Substitutions in a minibinder against nucleoside diphosphate kinase

The target was a nucleoside diphosphate kinase from Rhabditomorpha, a member of the enzyme family that transfers phosphate groups between nucleotides. The site combined several helices and loops. It included a stretch of backbone bearing a cysteine and a leucine, a cluster of aromatic side chains, and several arginines.

Target sequence: MWSLMLLKPDIVAHPVLLKATLRELLDAGIVIAAASKVQLSREKAQKLYETHRGKFFFYRLVRHVTSGPVVAMRVEGDVRKILGSSHFYPLPTDGNFSTIRQRCALSDVRNVAHASDSEAAERELALFEPLPPSQLFLSETLGSAYAVEIRS

Starting binder sequence: ELSEEELEKAIDAVQKPYTSFLTGDFDESDMDEFFEKMKKVFDGPEVKEFLKTLKKSFKKFKKNGGKSSGSFNKVRKMFKQLAYFLEKMMDKQ

The predicted pose of the binder on its target:
């Protein structure tokens, strides 16, 4: 099952975090078939988060994902398991920072990535298609392979 | 009370130091600069005490050679707690 994964601007803006996140996804066996760095318009961000329209945090989500470039990806695999729960609290106890979000999320809005659920995957992918094959993006981003460590 | 715009700027001001801390690109001078910036944004004694504890915890982490374990995680959690506090202030708007 293909889905949309969208790395949020706070991750994309930091090359070390971007590379580490992509590497962890690939090491976990996630297939990244298409990927591009894109700047979301306000309108496209509102369509992406349409189910949250009217919620108190909706405008914070839209503001954040439009604040800088994101990386939109067509992915296959259990990205939601690797990414971790969207619930920010409770914070992990010492030694239990096993997911990307547990290690890197700063808040419910600044939570590393958007990952489509199965019901929304087709609609959300369509908002970003066509996306180019991932090979160019991955080679440009990871081509100078660096040992990157996100502390756990 | 901070405006919604001021709260957004405060959260943004936490994001970059946090990201740099996570990647090891954050030294004691960065922490001192961050601490002074946050003190100017917040007047409350509870937040100022929290920021003081965060700064002390970071200095202790650096003194212990920057090894991962509990001192790194304590600092990581405190950044997360600060950002959560700011977002909850926004939610009350």
């Amino acid at each position: 099952m293909w889905s949309l994964m969208l790395l949020k601007p706070d991750i994309v803006a930091h090359p070390v975090l971007l590379k580490a996140t992509l590497r962890e996804l690939l090491d976990a066996g996630i297939v990244i078939a298409a990927a591009s760095k894109v700047q979301l318009s306000r309108e496209k961000a509102q369509k992406l988060y349409e189910t949250h329209r009217g919620k108190f945090f909706f405008y914070r989500l839209v503001r954040h994902v439009t604040s800088g470039p994101v990386v939109a990806m067509r992915v296959e695999g259990d990205v939601r398991k690797i990414l971790g729960s969207s619930h920010f609290y409770p914070l992990p106890t010492d030694g239990n920072f096993s997911t990307i979000r547990q290690r890197c999320a700063l808040s419910d809005v600044r939570n590393v990535a958007h990952a489509s659920d199965s019901e929304a995957a087709e609609r959300e992918l369509a908002l970003f298609e066509p996306l180019p094959p991932s090979q160019l993006f991955l080679s440009e981003t990871l081509g100078s392979a660096y040992a990157v460590e996100i502390r756990s | 009370e901070l405006s919604e715009e001021e709260l957004e700027k405060a959260i943004d001001a936490v994001q970059k130091p946090y990201t740099s801390f996570l990647t090891g690109d954050f030294d004691e001078s960065d922490m001192d600069e961050f601490f002074e910036k946050m003190k100017k944004v917040f007047d409350g004694p509870e937040v100022k005490e929290f920021l003081k504890t965060l700064k002390k915890s970071f200095k202790k982490f650096k003194k212990n050679g920057g090894k991962s374990s509990g001192s790194f995680n304590k600092v990581r959690k405190m950044f997360k707690q600060l950002a959560y506090f700011l977002e909850k202030m926004m939610d009350k708007q």

The 93-residue binder met the target through its first and fourth helices. Each variant was made from the best design so far, called the incumbent, and compared with it. All structures and binding changes described here were computed, and none was measured.

The first variant carried N73S in the binder's fourth helix, where Asn73 had rested against the target's Phe97. With N73S, the modelled complex seemed more loosely bound. The serine only grazed the target's Gly95 and Phe97, and the binder's Gln81 lost its contact with the target's Leu91. Serine was probably too short to cover the aromatic ring as asparagine had. The starting design remained the incumbent.

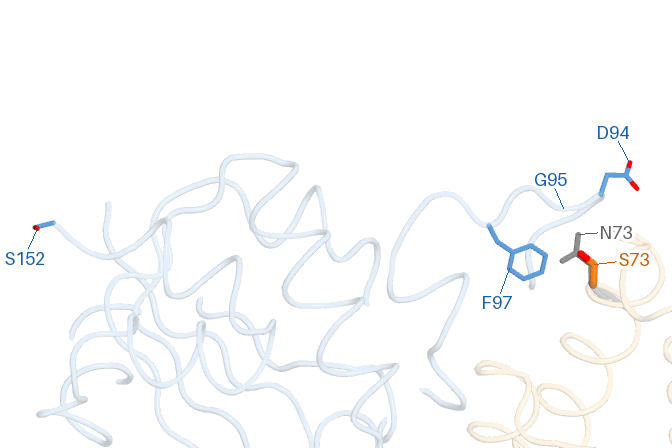
N73S near the target's Gly95 and Phe97, with the old side chain in gray, the new one in orange and target residues in blue. Throughout, dashed lines are the polar contacts of just the one model drawn; the text follows the consensus of the predictions, so the two can differ.

E87I replaced a glutamate in the same helix that formed a salt bridge with the target's Arg60 and a hydrogen bond with its Ser107. The substitution left predicted binding about as it was. Isoleucine still lay against Ser107 but could make neither polar interaction, while the binder's Glu4 picked up a salt bridge to Arg60. That exchange may have offset the loss, and it suggested that an acid at position 87 was dispensable. The incumbent was unchanged.

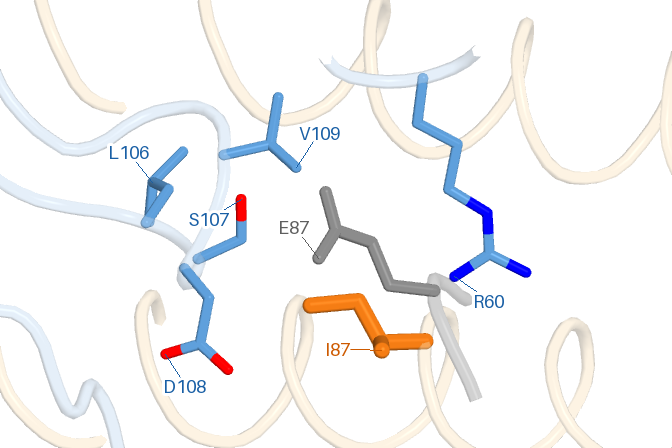
E87I with the target's Arg60, Ser107 and Asp108.

T19N lay in the binder's first helix, where Thr19 touched the target's His14 and Leu17. Set against the incumbent, this variant was predicted to bind better. Asparagine kept both contacts and added a hydrogen bond to the backbone of the target's Asp10. Its amide reaches farther than a threonine hydroxyl, which likely let it find a polar partner without giving up the existing fit. The T19N design became the incumbent.

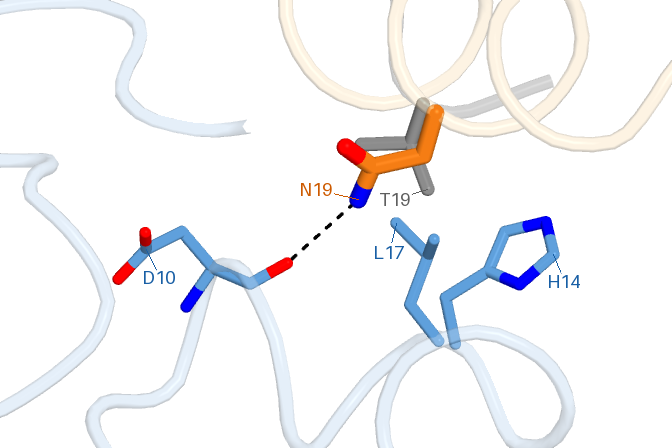
T19N with the target's Asp10, His14 and Leu17.

K77R changed a binder lysine that lay across the target's Leu91 and Phe97, hydrogen bonded to the backbone of Pro92 and formed a salt bridge with Asp94. The computed result was no real change from the incumbent. Arginine retained Leu91 and Asp94 but let go of Phe97 and Pro92. Keeping the positive charge beside the aspartate may have been enough to preserve the position's contribution. Lys77 stayed.

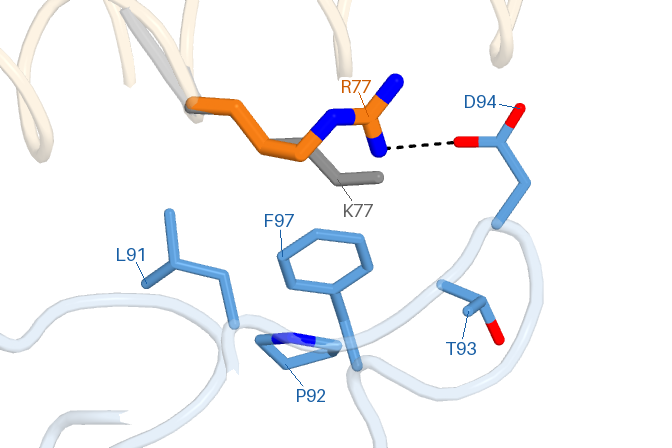
K77R with the target's Leu91, Pro92, Asp94 and Phe97.

A83V enlarged a fourth-helix alanine that sat against the target's Leu106. With valine there, the predicted complex seemed just as tightly bound. The new side chain touched the same leucine and reached nothing further, while the binder's Tyr18 and Lys80 each lost a hydrogen bond to the target's backbone. There appeared to be room for a small branched residue, but no net benefit from it, and the alanine was retained.

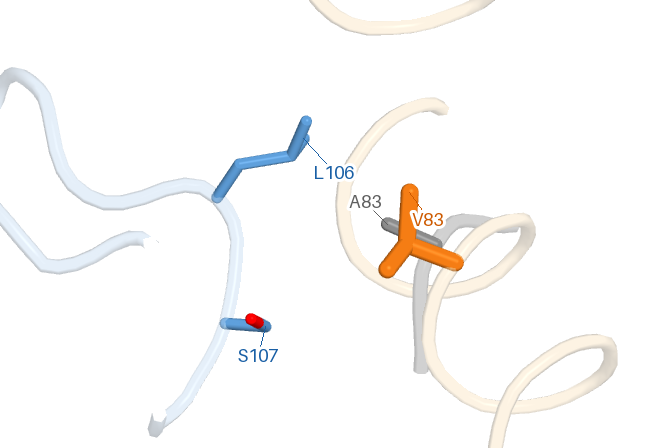
A83V with the target's Leu106 and Ser107.

E87K reversed the charge of the binder glutamate that paired with the target's Arg60 and hydrogen bonded to Ser107. Its effect was to weaken predicted binding greatly. Lysine made neither interaction and only brushed the target's Asp108. Because neutral isoleucine had been tolerated, losing the glutamate's bonds could hardly be the whole explanation. More likely, a positive charge was repelled by the target's nearby Arg60 and Arg110. The variant was dropped.

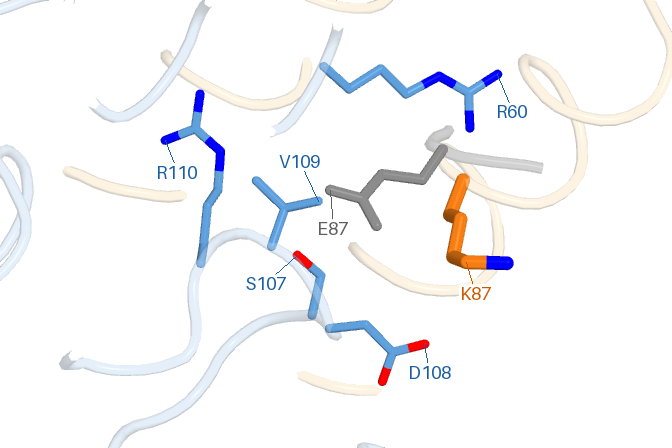
E87K with the target's Arg60, Ser107, Asp108 and Arg110.

F79V shrank a fourth-helix phenylalanine that had only glancing contact with the target's Leu106. In the model, this variant's binding was indistinguishable from the incumbent's. Valine was equally remote from the leucine, so the ring had probably contributed little to the interface. The substitution was not carried forward.

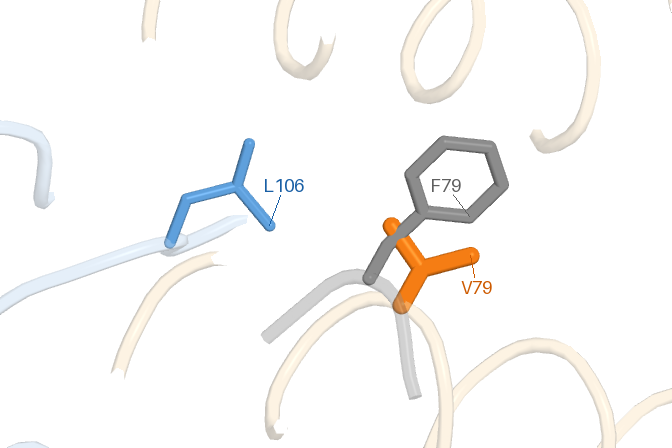
F79V with the target's Leu106.

Y18L replaced a first-helix tyrosine that nestled against the target's Cys104 and Leu106 and hydrogen bonded to the backbone of Arg103. The prediction was a large step back from the incumbent. Leucine touched only Leu106, and the binder's Arg76 also lost its hydrogen bond to the Arg103 backbone. Tyrosine offers both a broad ring and a hydroxyl at its tip, and this stretch of the target seemed to suit that combination, although one variant could not separate the two contributions. Tyr18 was kept.

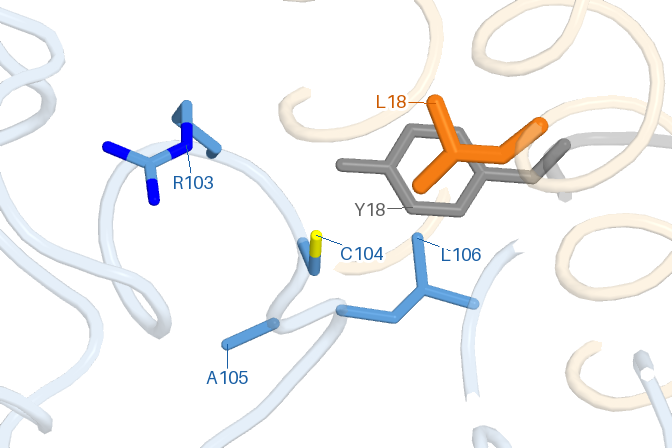
Y18L with the target's Arg103, Cys104, Ala105 and Leu106.

A83F put an aromatic ring in place of the binder alanine beside the target's Leu106. The modelled complex appeared far more loosely bound. Phenylalanine reached Ser107 and Arg110 as well as Leu106, but the binder's Lys80 lost its hydrogen bond to the target's Ala105, and its Tyr84 lost contact with the target's Phe88. Those two losses had also accompanied the tolerated valine, so they did not explain the drop. The ring was more plausibly too bulky for the space, and the incumbent stood.

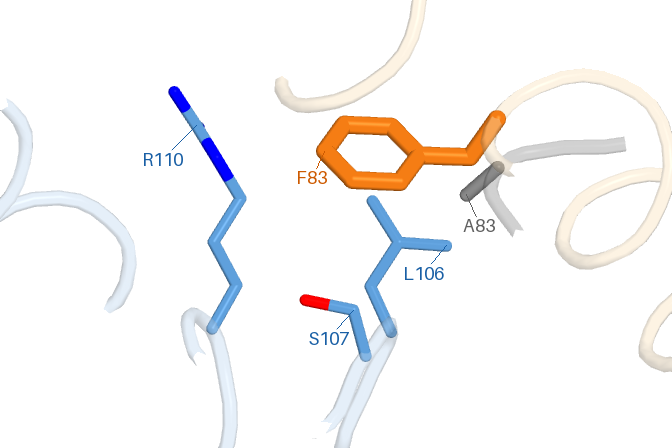
A83F with the target's Leu106, Ser107 and Arg110.

Y84A removed a binder ring that leaned on the target's Phe88 and Tyr89. This left computed binding essentially where it had been. Alanine scarcely reached Tyr89 and no longer met Phe88. The aromatic contact thus seemed less valuable than it looked, or was offset by small shifts elsewhere, such as the binder's Val14 settling against the target's Leu106. Tyr84 remained in the design.

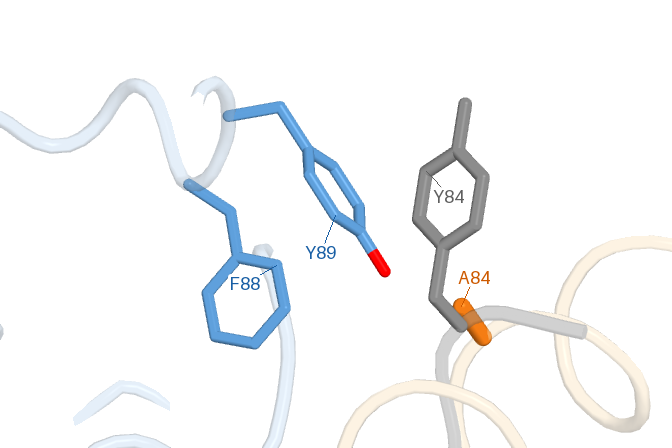
Y84A with the target's Phe88 and Tyr89.

I11Y altered a first-helix isoleucine that lay against the target's Arg110. Compared with the incumbent, the variant's predicted binding was inferior. Tyrosine touched the same arginine and gained no new partner, while the binder's Glu87 lost its hydrogen bond to the target's Ser107. The larger ring may have disturbed its neighbours, but contacts elsewhere were both gained and lost and gave no clear explanation. Ile11 stayed.

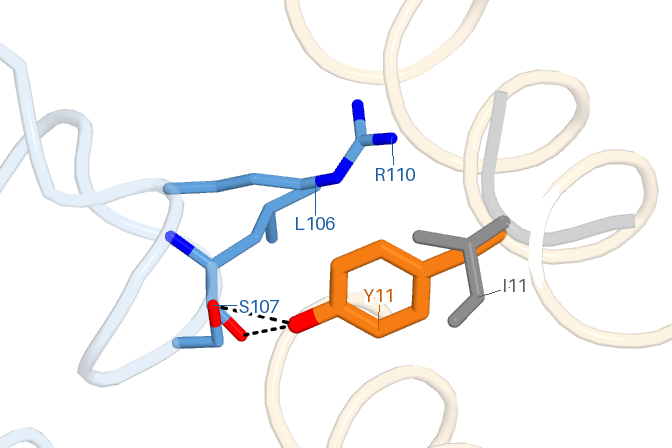
I11Y with the target's Leu106, Ser107 and Arg110.

A83Y returned to the binder alanine that faced the target's Leu106. The computed outcome was a severe regression from the incumbent. Tyrosine contacted Leu106, Ser107 and Arg110 and hydrogen bonded to that arginine, but the binder's Ile11 lost its own contact with Arg110, and its Lys77 came away from the target's Leu91 and Phe97. With valine tolerated and both aromatics heavily penalized, the simplest inference was a size limit that an extra hydrogen bond could not overcome. Ala83 was again retained.

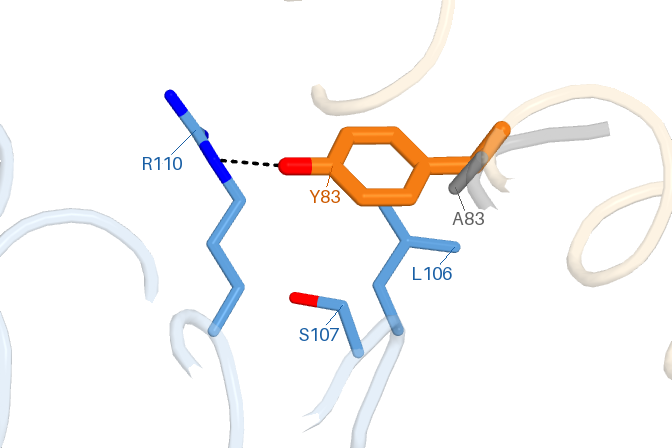
A83Y with the target's Leu106, Ser107 and Arg110.

E8W replaced a first-helix glutamate that formed salt bridges with the target's Arg63 and Arg110. With E8W, the complex was predicted to be more tightly bound. Tryptophan spread across the target's Arg60, Arg63, His64 and Arg110. The binder's acids also regrouped, with Glu5 pairing with Arg63 and Glu87 moving from Arg60 to Arg110. An indole ring can stack against arginine and histidine, so it probably added useful contact while other acids took over the charge pairing. The E8W/T19N design became the incumbent.

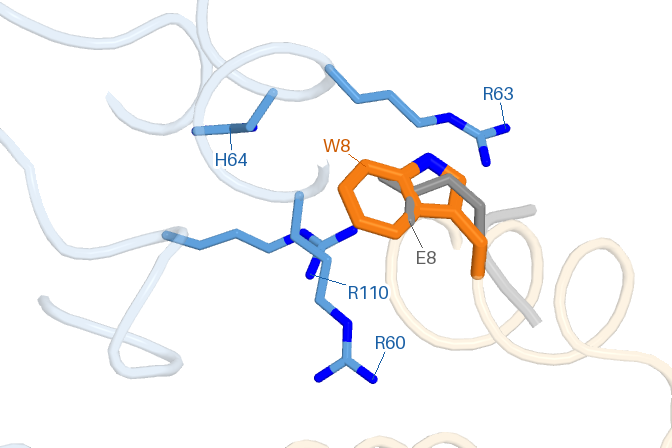
E8W with the target's Arg60, Arg63, His64 and Arg110.

Q15W placed a tryptophan two turns along the same helix, where Gln15 fitted against the target's Asp10 and Leu106. The substitution sharply weakened predicted binding. The ring touched the target's Asp10, Ala13 and Arg110 but not Leu106. The binder's Trp8 lost Arg110, and its Tyr18 lost a hydrogen bond to the backbone of the target's Ala105. The bulky side chain seemed to intrude on a closely fitted region and compete with its neighbours, and it was not adopted.

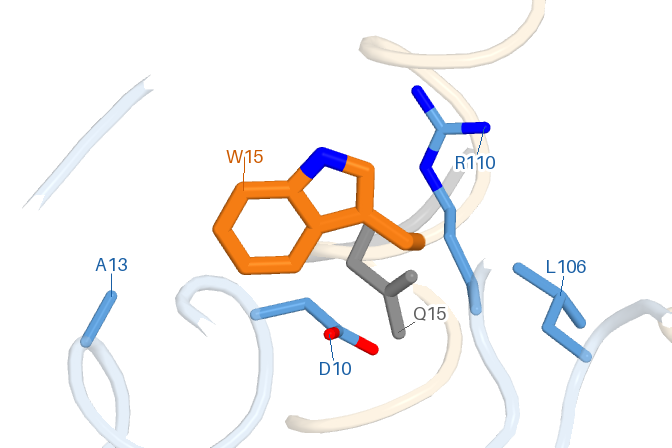
Q15W with the target's Asp10, Ala13, Leu106 and Arg110.

L22W enlarged a first-helix leucine that sat against the target's Leu17 and Cys104. Measured against the incumbent in the model, its predicted binding was far inferior. Tryptophan kept both partners and reached the target's Arg103, Ile150 and Arg151. However, the binder's Thr23 lost the target's His14, its Trp8 lost Arg110, and its Arg76 lost the hydrogen bond to the Arg103 backbone. Accommodating the ring probably shifted the binder at a cost that the added contacts did not repay. Leu22 was kept.

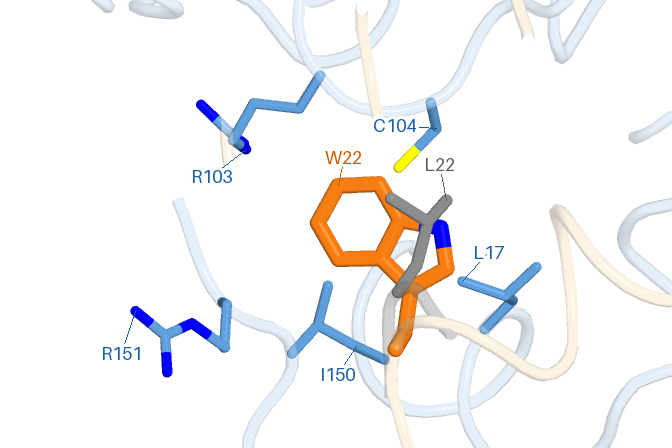
L22W with the target's Leu17, Arg103, Cys104, Ile150 and Arg151.

The best design overall was E8W/T19N. It was predicted to bind far better than the starting design, and its interface was modelled with confidence.

Final binder sequence: ELSEEELWKAIDAVQKPYNSFLTGDFDESDMDEFFEKMKKVFDGPEVKEFLKTLKKSFKKFKKNGGKSSGSFNKVRKMFKQLAYFLEKMMDKQ

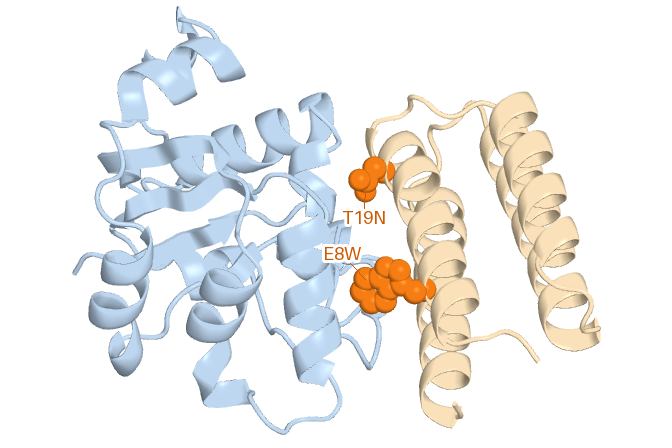
The whole final complex, with the target in pale blue, the binder in pale orange and the side chains changed by E8W/T19N as orange spheres.

Taken together, the predictions favored a binder whose Tyr18 lay against the target's Cys104 and Leu106 and hydrogen bonded to the adjoining backbone. Around that anchor, they favored tryptophan at binder position 8 for the target's arginine and histidine patch, asparagine at 19 for the Asp10 backbone, and asparagine over serine at 73 to cover Phe97. Binder position 77 accepted lysine or arginine opposite the target's Asp94, position 87 accepted glutamate or isoleucine, and positions 79 and 84 tolerated smaller side chains.

The predictions disfavored lysine at binder position 87, near the target's arginines, and aromatic rings at 83, where alanine or valine fitted. They also preferred the original isoleucine, glutamine and leucine at 11, 15 and 22 to the larger aromatics tried there. Added bulk was favored only at position 8, where a flat ring could lie across the target's basic side chains while neighbouring binder acids supplied the salt bridges.